Mutating a nanobody against a Streptomyces helix-turn-helix transcriptional regulator

The target is a helix-turn-helix transcriptional regulator from Streptomyces: MPRFRTLHPRSESDRLGTDTRSFWPLVCRVPTRRTPRPDWVLARRVALGHRLAQLRQAAELSQEELGNLAGLERRTIQRFEAGARDPRYSDLLLLAHALRVHVTDLLL

The starting nanobody, numbered sequentially rather than by an antibody scheme: QLQLVESGGGLVQAGGSLRLSCTASGSFASMGWFRQGPGKEREFVAVISLRTGRTYYVDSVKGRFTISRDNAKNTLYLQMNSLKSEDTAVYYCAARLDKGSDDYYWGKGTRVTVSS

This is the structural model for those sequences.
Amino acid sequence: MPRFRTLHPRSESDRLGTDTRSFWPLVCRVPTRRTPRPDWVLARRVALGHRLAQLRQAAELSQEELGNLAGLERRTIQRFEAGARDPRYSDLLLLAHALRVHVTDLLL
Amino acid sequence: QLQLVESGGGLVQAGGSLRLSCTASGSFASMGWFRQGPGKEREFVAVISLRTGRTYYVDSVKGRFTISRDNAKNTLYLQMNSLKSEDTAVYYCAARLDKGSDDYYWGKGTRVTVSS
């Protein structure tokens, strides 16, 4: 429930600009890293991994070659593609650059 | 058995050039070059898709090395310019049957030594 009130209002520009007191300070809610992720989030991580594999195969790269191009180990690529590890945003940027795609192509 | 035969290695002065060749028996989806320097793990250098001609290079060789192939001769080349002592290694031709596989066929390697 903590985020329903402030971040995705009905009109994108006008109501957000008119009431800054509705903004939640990020400091007020900092979840721990040990909080279990919901199933829908885990499913999205798996989908991201499958998408990464599709784009890699379209580029005709092995996991080892993509890893070297992105500055990541082959095992890291393998774990990302299996949904076994959550990529950081910087990992996604490096992967997209190596694959010659936009980072948003990984998120679809 | 599918075979990859490398040639063209040797001793070269720093700043010099060398061209490696790899002749393949059989048909592959992609071919490339890896290298192993003294006391180091094998590392990727360059790859070319044999279907599309797309090329990829590790950053340390971009602008200096060029991978290419002659389809009629079933031969892969690596043109190495502006050679540095860090480029000293055994260079291996590597090929994959499937475009997404990590299962490589390897050549025996050819030694490149870059002297200062």

All structures and binding effects below come from computational prediction, and none has been measured in an experiment.

1. The first mutant is S101T+D102Y. Binder S101 only grazes target S62, but D102 rests against target S62, Q63 and R74, hydrogen bonds to the backbone of Q63 and E64, and forms a salt bridge with R74. The mutant is predicted to perform far worse than the starting design, which remains the current lead. No reliable bound structure emerges. Losing the aspartate is the likelier cause, since tyrosine cannot replace a compact, charged hydrogen bond acceptor, though the two mutations are not tested separately.

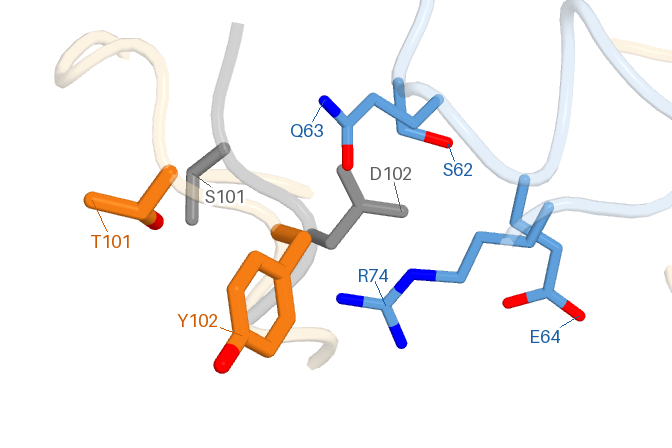
S101T+D102Y near target S62, Q63, E64 and R74, with old side chains in gray, new ones in orange and target residues in blue. In every panel, a dashed line is a polar contact in that particular model; the discussion ignores those that don't recur across predictions.

2. R54I replaces a binder arginine that only brushes target A58, A59 and R100. The call here is that predicted binding is sharply down. The nanobody can no longer be placed on the target with confidence, and the arginine's light contacts do not explain so large a loss.

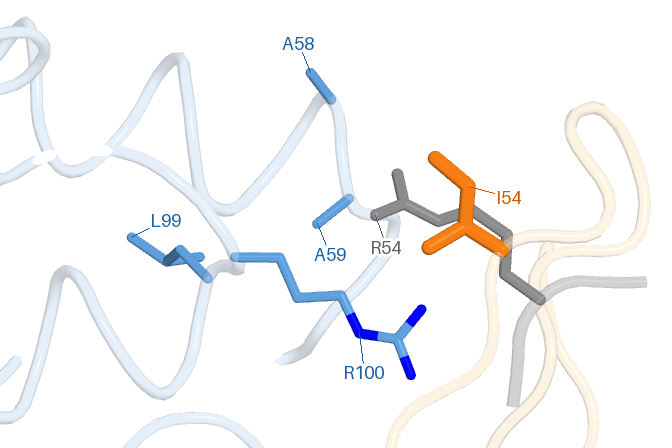
R54I beside target A58, A59, L99 and R100.

3. R54V puts a smaller hydrophobic residue in place of the same lightly touching arginine. Modelling suggests much poorer binding, again without a dependable complex. Valine and isoleucine are both nonpolar and branch close to the backbone, so this binder loop may need a flexible or polar residue here.

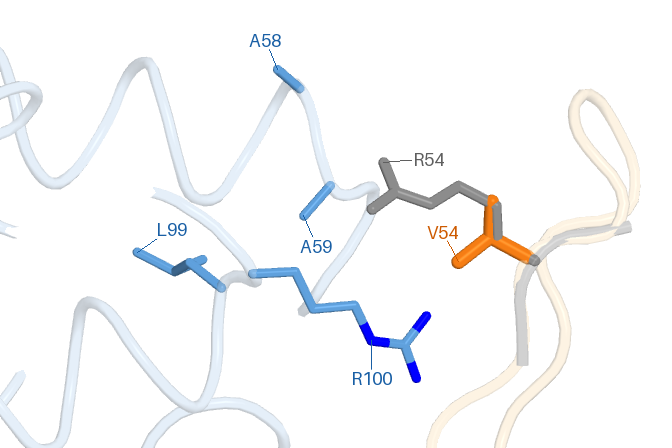
R54V laid onto the earlier design's pose, with target A58, A59, L99 and R100.

4. S49N changes a binder serine that hydrogen bonds to target E60. If it goes ahead, the current lead is expected to remain the better binder by a wide margin. The mutant has no convincing docked position. Asparagine can also donate hydrogen bonds, so the trouble is plausibly its extra size and different reach.

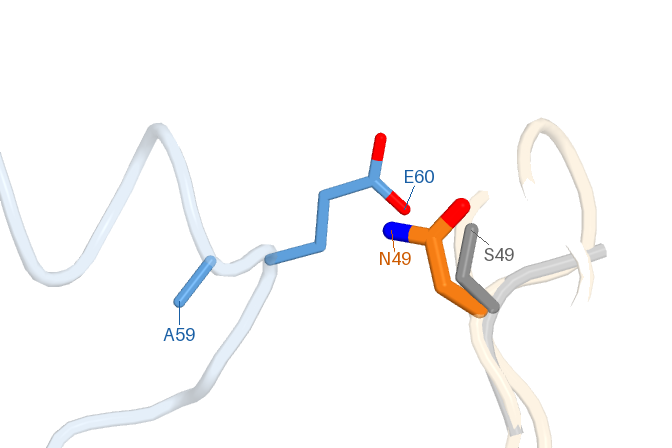
S49N superimposed on the earlier design's pose, next to target A59 and E60.

5. V47R+K99M alters two binder residues: V47 lies against target E65, and K99 against target E60. The predicted result is rough parity with the current lead, so neither mutation is kept. R47 adds a salt bridge to target E65 and a hydrogen bond to the E60 backbone, while M99 still touches E60. Binder F44 and Y104 also gain contacts, but G100 loses its hydrogen bond to target R56, and D102 its bond to target E64. The gains and losses may simply cancel.

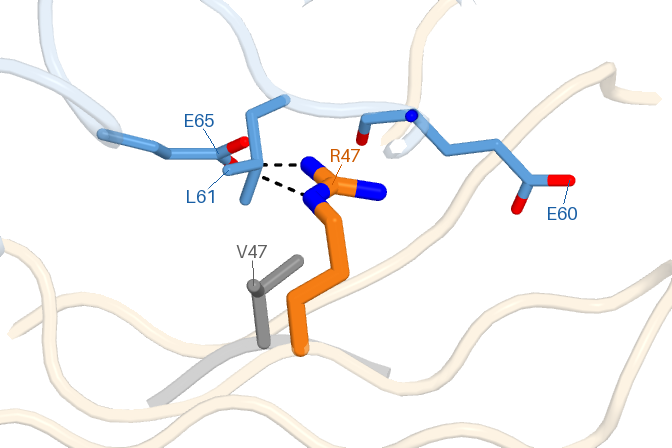
V47R with target E60, L61 and E65.

6. Next is T52R+R96T. Binder T52 hardly reaches target E60, whereas R96 hydrogen bonds to the E60 backbone, leans on target S62 and forms a salt bridge with E65. The pair is expected to weaken binding severely. There is no trustworthy complex to inspect, but a short, neutral threonine is unlikely to do the several jobs of R96. The added bulk at binder position 52 could also contribute.

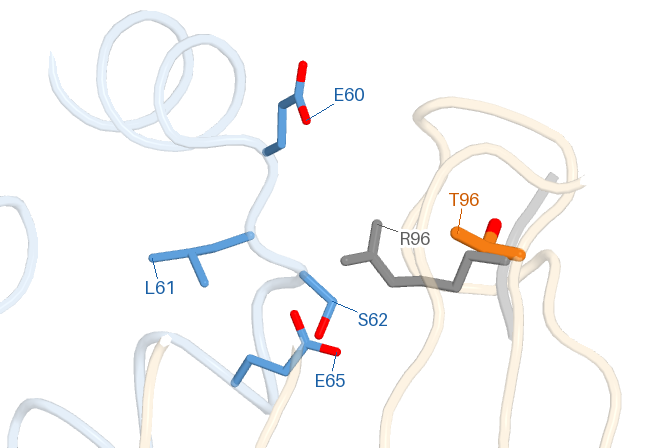
R96T placed on the earlier design's pose, among target E60, L61, S62 and E65.

7. R96L changes only that arginine, the partner of target E60, S62 and E65. Against the target, this mutant is predicted to perform far worse than the current lead. It too lacks a credible binding mode, and this time position 96 alone is responsible. Leucine offers hydrophobic bulk but no charge or side-chain hydrogen bonds, which suggests that this acidic patch needs the polar tip of the arginine.

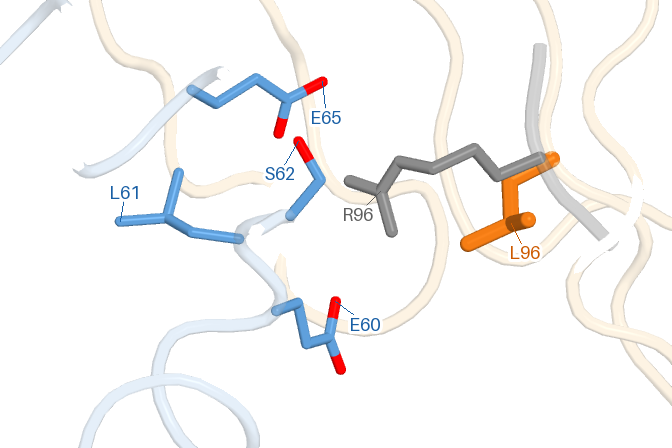
R96L overlaid on the earlier design's pose, with target E60, L61, S62 and E65.

8. R51K+G100A changes binder R51, which forms a salt bridge with target E60, and G100, whose backbone hydrogen bonds to target R56. The call is that predicted binding is up, and this mutant becomes the current lead. K51 now only skims target E60, and A100 makes faint contact with target R56 and Q57. These sparser contacts do not explain the gain. Alanine may steady the loop by restricting its backbone, but neither mutation can be credited alone.

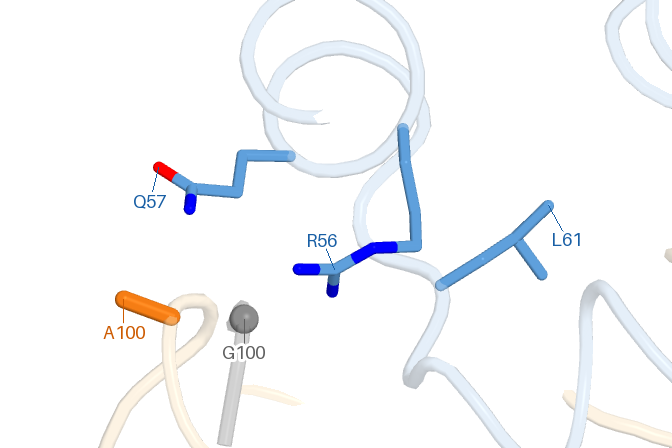
G100A near target R56, Q57 and L61.

9. S101G removes a binder side chain that makes only glancing contact with target S62. The calculation suggests better binding, so S101G joins R51K+G100A in the current lead. G101 touches the target just as lightly, but binder T52 gains a hydrogen bond to target E60. The benefit is probably indirect: glycine allows backbone angles that serine disfavors, which may let the nanobody settle more comfortably.

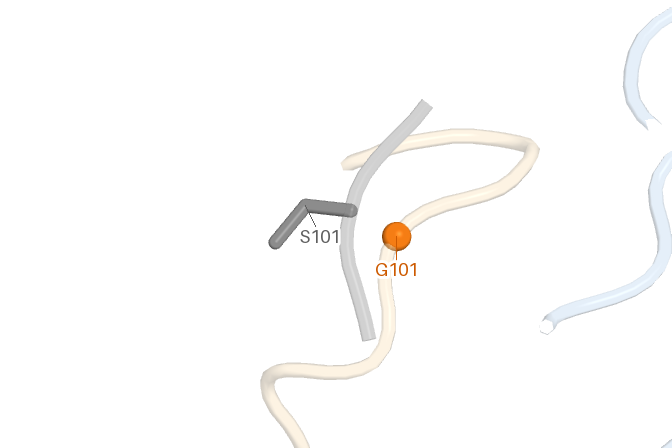
S101G, with no target residue close enough to be drawn.

10. A100S+Y104L changes two contacting residues. In the current lead, A100 sits against target Q57 and hydrogen bonds through its backbone to R56, while Y104 hydrogen bonds to target S62 and E65. With these mutations made, the current lead is predicted to be much the better binder. No clear bound arrangement is found. Leucine cannot make the tyrosine's hydrogen bonds, a likely cause, although A100S may share the blame.

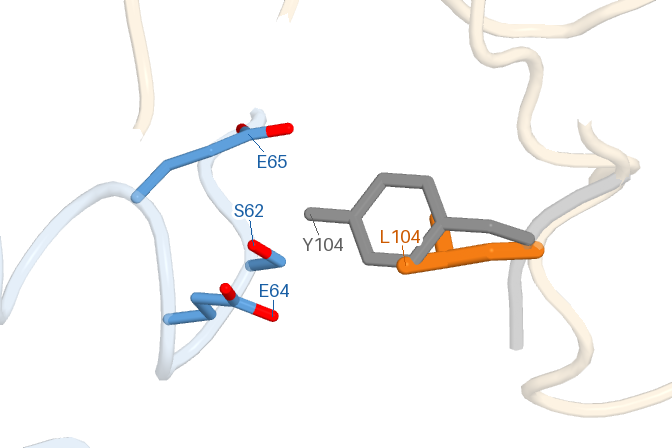
Y104L laid onto the earlier design's pose, facing target S62, E64 and E65.

11. Y104H puts a smaller, polar ring in place of the binder tyrosine that bonds to target S62 and E65. The computed result is a large loss of binding relative to the current lead. H104 keeps the bond to E65 but not the one to S62. Binder T52 also loses its bond to target E60, and A100 its hold on target R56 and Q57. Histidine seems too short to serve both partners, and the interface may shift as a result.

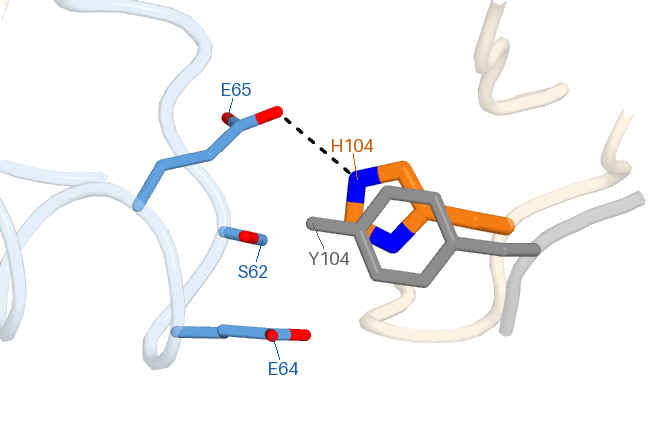
Y104H with target S62, E64 and E65.

12. V47R+A100Y enlarges binder V47, which touches target E65, and A100, which contacts target R56 and Q57. The combination is expected to weaken binding greatly. R47 again pairs with target E65 and bonds to the E60 backbone. Y100 still meets target Q57 but loses the bond to R56, binder D102 no longer nestles against target S62 and Q63, and T52 loses its bond to target E60. Since V47R is tolerated alongside K99M, suspicion falls on the bulky tyrosine, though that comparison involves a different lead.

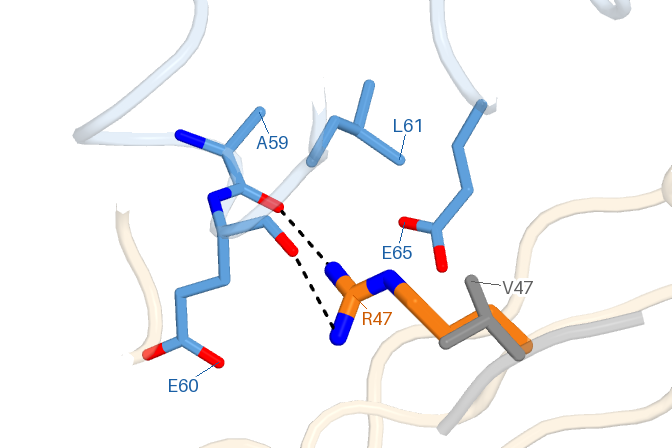
V47R among target A59, E60, L61 and E65.

13. K99H+G101S replaces the binder lysine lying against target E60 and restores serine where G101 grazes target S62. This mutant is predicted to perform far worse than the current lead. H99 keeps the E60 contact, S101 has no consistent partner, and the intervening A100 loses its backbone bond to target R56. That fits the earlier preference for glycine at 101, but the histidine may also disturb the loop.

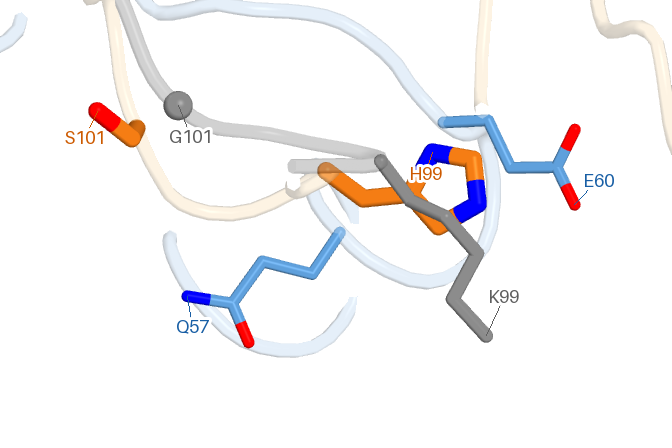
K99H+G101S near target Q57 and E60.

14. K51R+A100L restores arginine where binder K51 skims target E60, and enlarges A100 beside target R56 and Q57. The call is that modelled binding is far down. R51 regains its salt bridge and L100 touches target Q57, but the bond to R56 disappears. So do hydrogen bonds from binder T52, Y56 and D102 to target E60, A59 and E64, respectively. One recovered salt bridge apparently cannot pay for such widespread disruption.

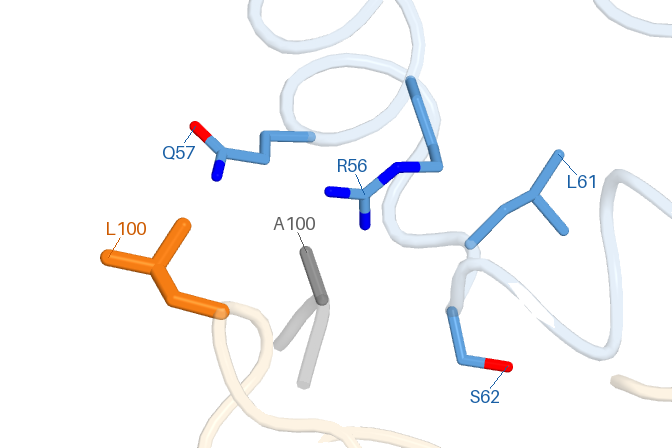
A100L with target R56, Q57, L61 and S62.

15. T55Y changes a binder residue that hydrogen bonds to target R100 through its own backbone. Modelling suggests better binding, and T55Y is carried into the current lead. Y55 keeps that bond and adds no target contact itself, but binder T52 now presses against target E60, and R54 against target A59. The tyrosine probably helps by shaping or supporting the loop that presents those neighbors.

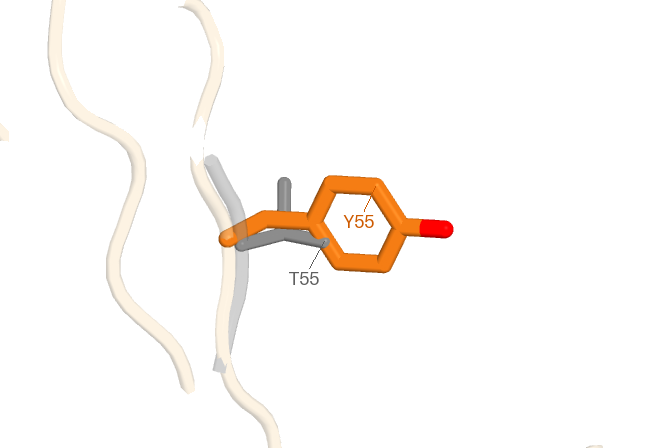
T55Y, with no target residue near enough to appear.

16. A100V adds two methyl groups to the binder alanine that contacts target R56 and Q57. If it goes ahead, the current lead is expected to stay far ahead as a binder. V100 retains both the backbone bond and the Q57 contact, so the contacts do not account for the loss. Valine's branching may strain the loop, and the result agrees with the poor showing of every mutant that puts something larger than alanine here.

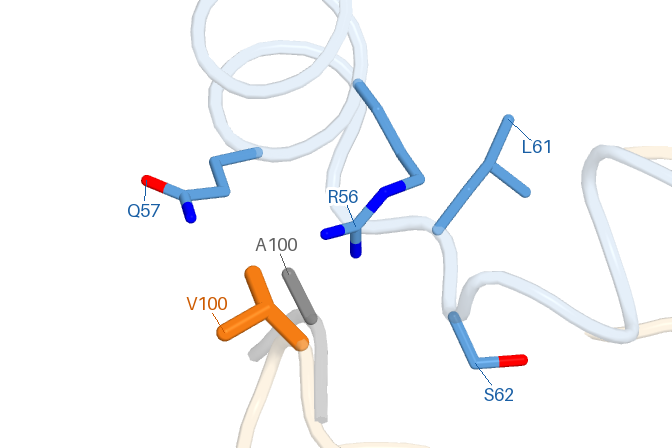
A100V beside target R56, Q57, L61 and S62.

17. V47K brings a positive charge to the position where binder V47 touches target E65. The predicted result is a heavy loss relative to the current lead. K47 forms a salt bridge with target E65 and bonds to the E60 backbone, and binder F34, S49 and K51 gain contacts. However, binder T52 loses its grip on target E60, and R54 its close fit against target A59. As with arginine here, a long cation seems to win its salt bridge at the expense of contacts elsewhere.

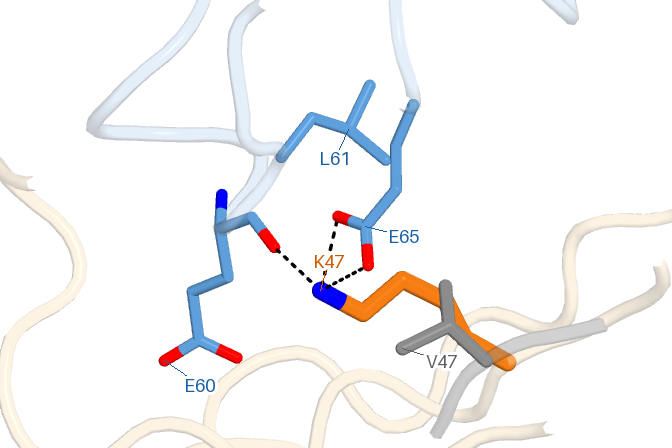
V47K with target E60, L61 and E65.

18. R96T+Y104H changes two binder residues that both engage target S62 and E65, with R96 also bonding to the E60 backbone. This is expected to weaken binding drastically. No reliable complex is obtained. Y104H is already damaging alone, and threonine probably compounds the problem by removing the charged partner of target E65.

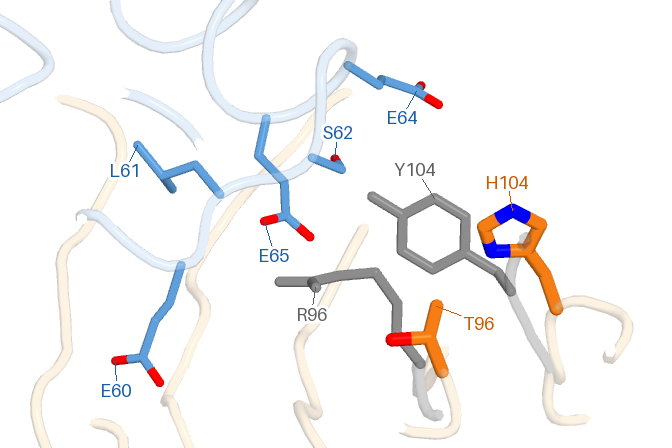
R96T+Y104H superimposed on the earlier design's pose, with target E60, L61, S62, E64 and E65.

19. Y56N+Y104H again replaces the binder tyrosine bonded to target S62 and E65, along with binder Y56, which lies against target A59, L61, L69 and R100 and hydrogen bonds to the A59 backbone. The mutant is predicted to perform far worse than the current lead, and its placement on the target is uncertain. Asparagine would cover that largely nonpolar patch poorly, but Y104H alone causes a large loss, so the cost of Y56N is unknown.

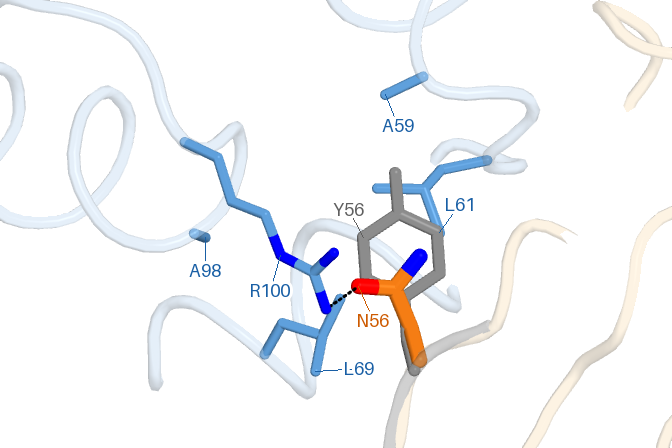
Y56N near target A59, L61, L69, A98 and R100.

The best design overall is mutant 15, which carries R51K+T55Y+G100A+S101G. It is predicted to bind far better than the starting nanobody, with moderate confidence in the modelled interface.

Its sequence is: QLQLVESGGGLVQAGGSLRLSCTASGSFASMGWFRQGPGKEREFVAVISLKTGRYYYVDSVKGRFTISRDNAKNTLYLQMNSLKSEDTAVYYCAARLDKAGDDYYWGKGTRVTVSS

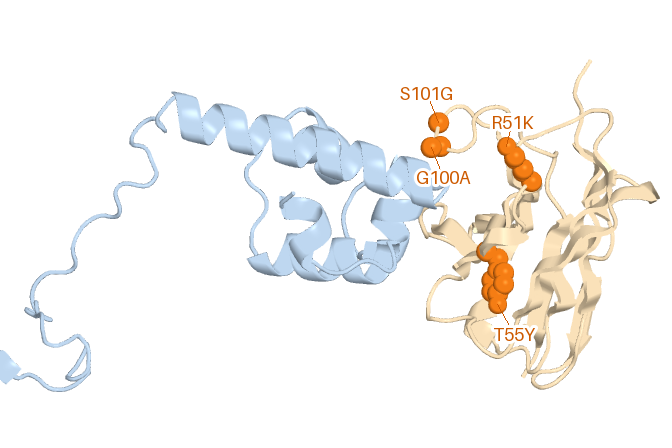
The whole final complex, with the target in pale blue, the binder in pale orange and the side chains that differ from the start as orange spheres.

For this target, the predictions favor well-placed polar partners along its acidic stretch from E60 to E65. On the binder, that means a long, cationic arginine at 96 for target E65 and the E60 backbone, a tyrosine at 104 that reaches both S62 and E65, and small hydroxyl residues at 49 and probably 52 for E60. Binder D102 appears to suit target R74 and the backbone of Q63 and E64. The aromatic binder residues F44 and Y56 cover the patch around target L69, although the case for these two rests on modelled contacts rather than isolated mutations.

Around that core, the predictions favor changes that seem to adjust the binder's loops: alanine at 100 together with lysine at 51, glycine at 101 and tyrosine at 55. They disfavor shortening R96 or Y104, putting a branched hydrophobic residue at 54, or going beyond alanine in size at 100. They also give no reason to chase extra salt bridges, since the mutants that add one from binder position 47 or restore one from 51 at best match the lead in predicted binding.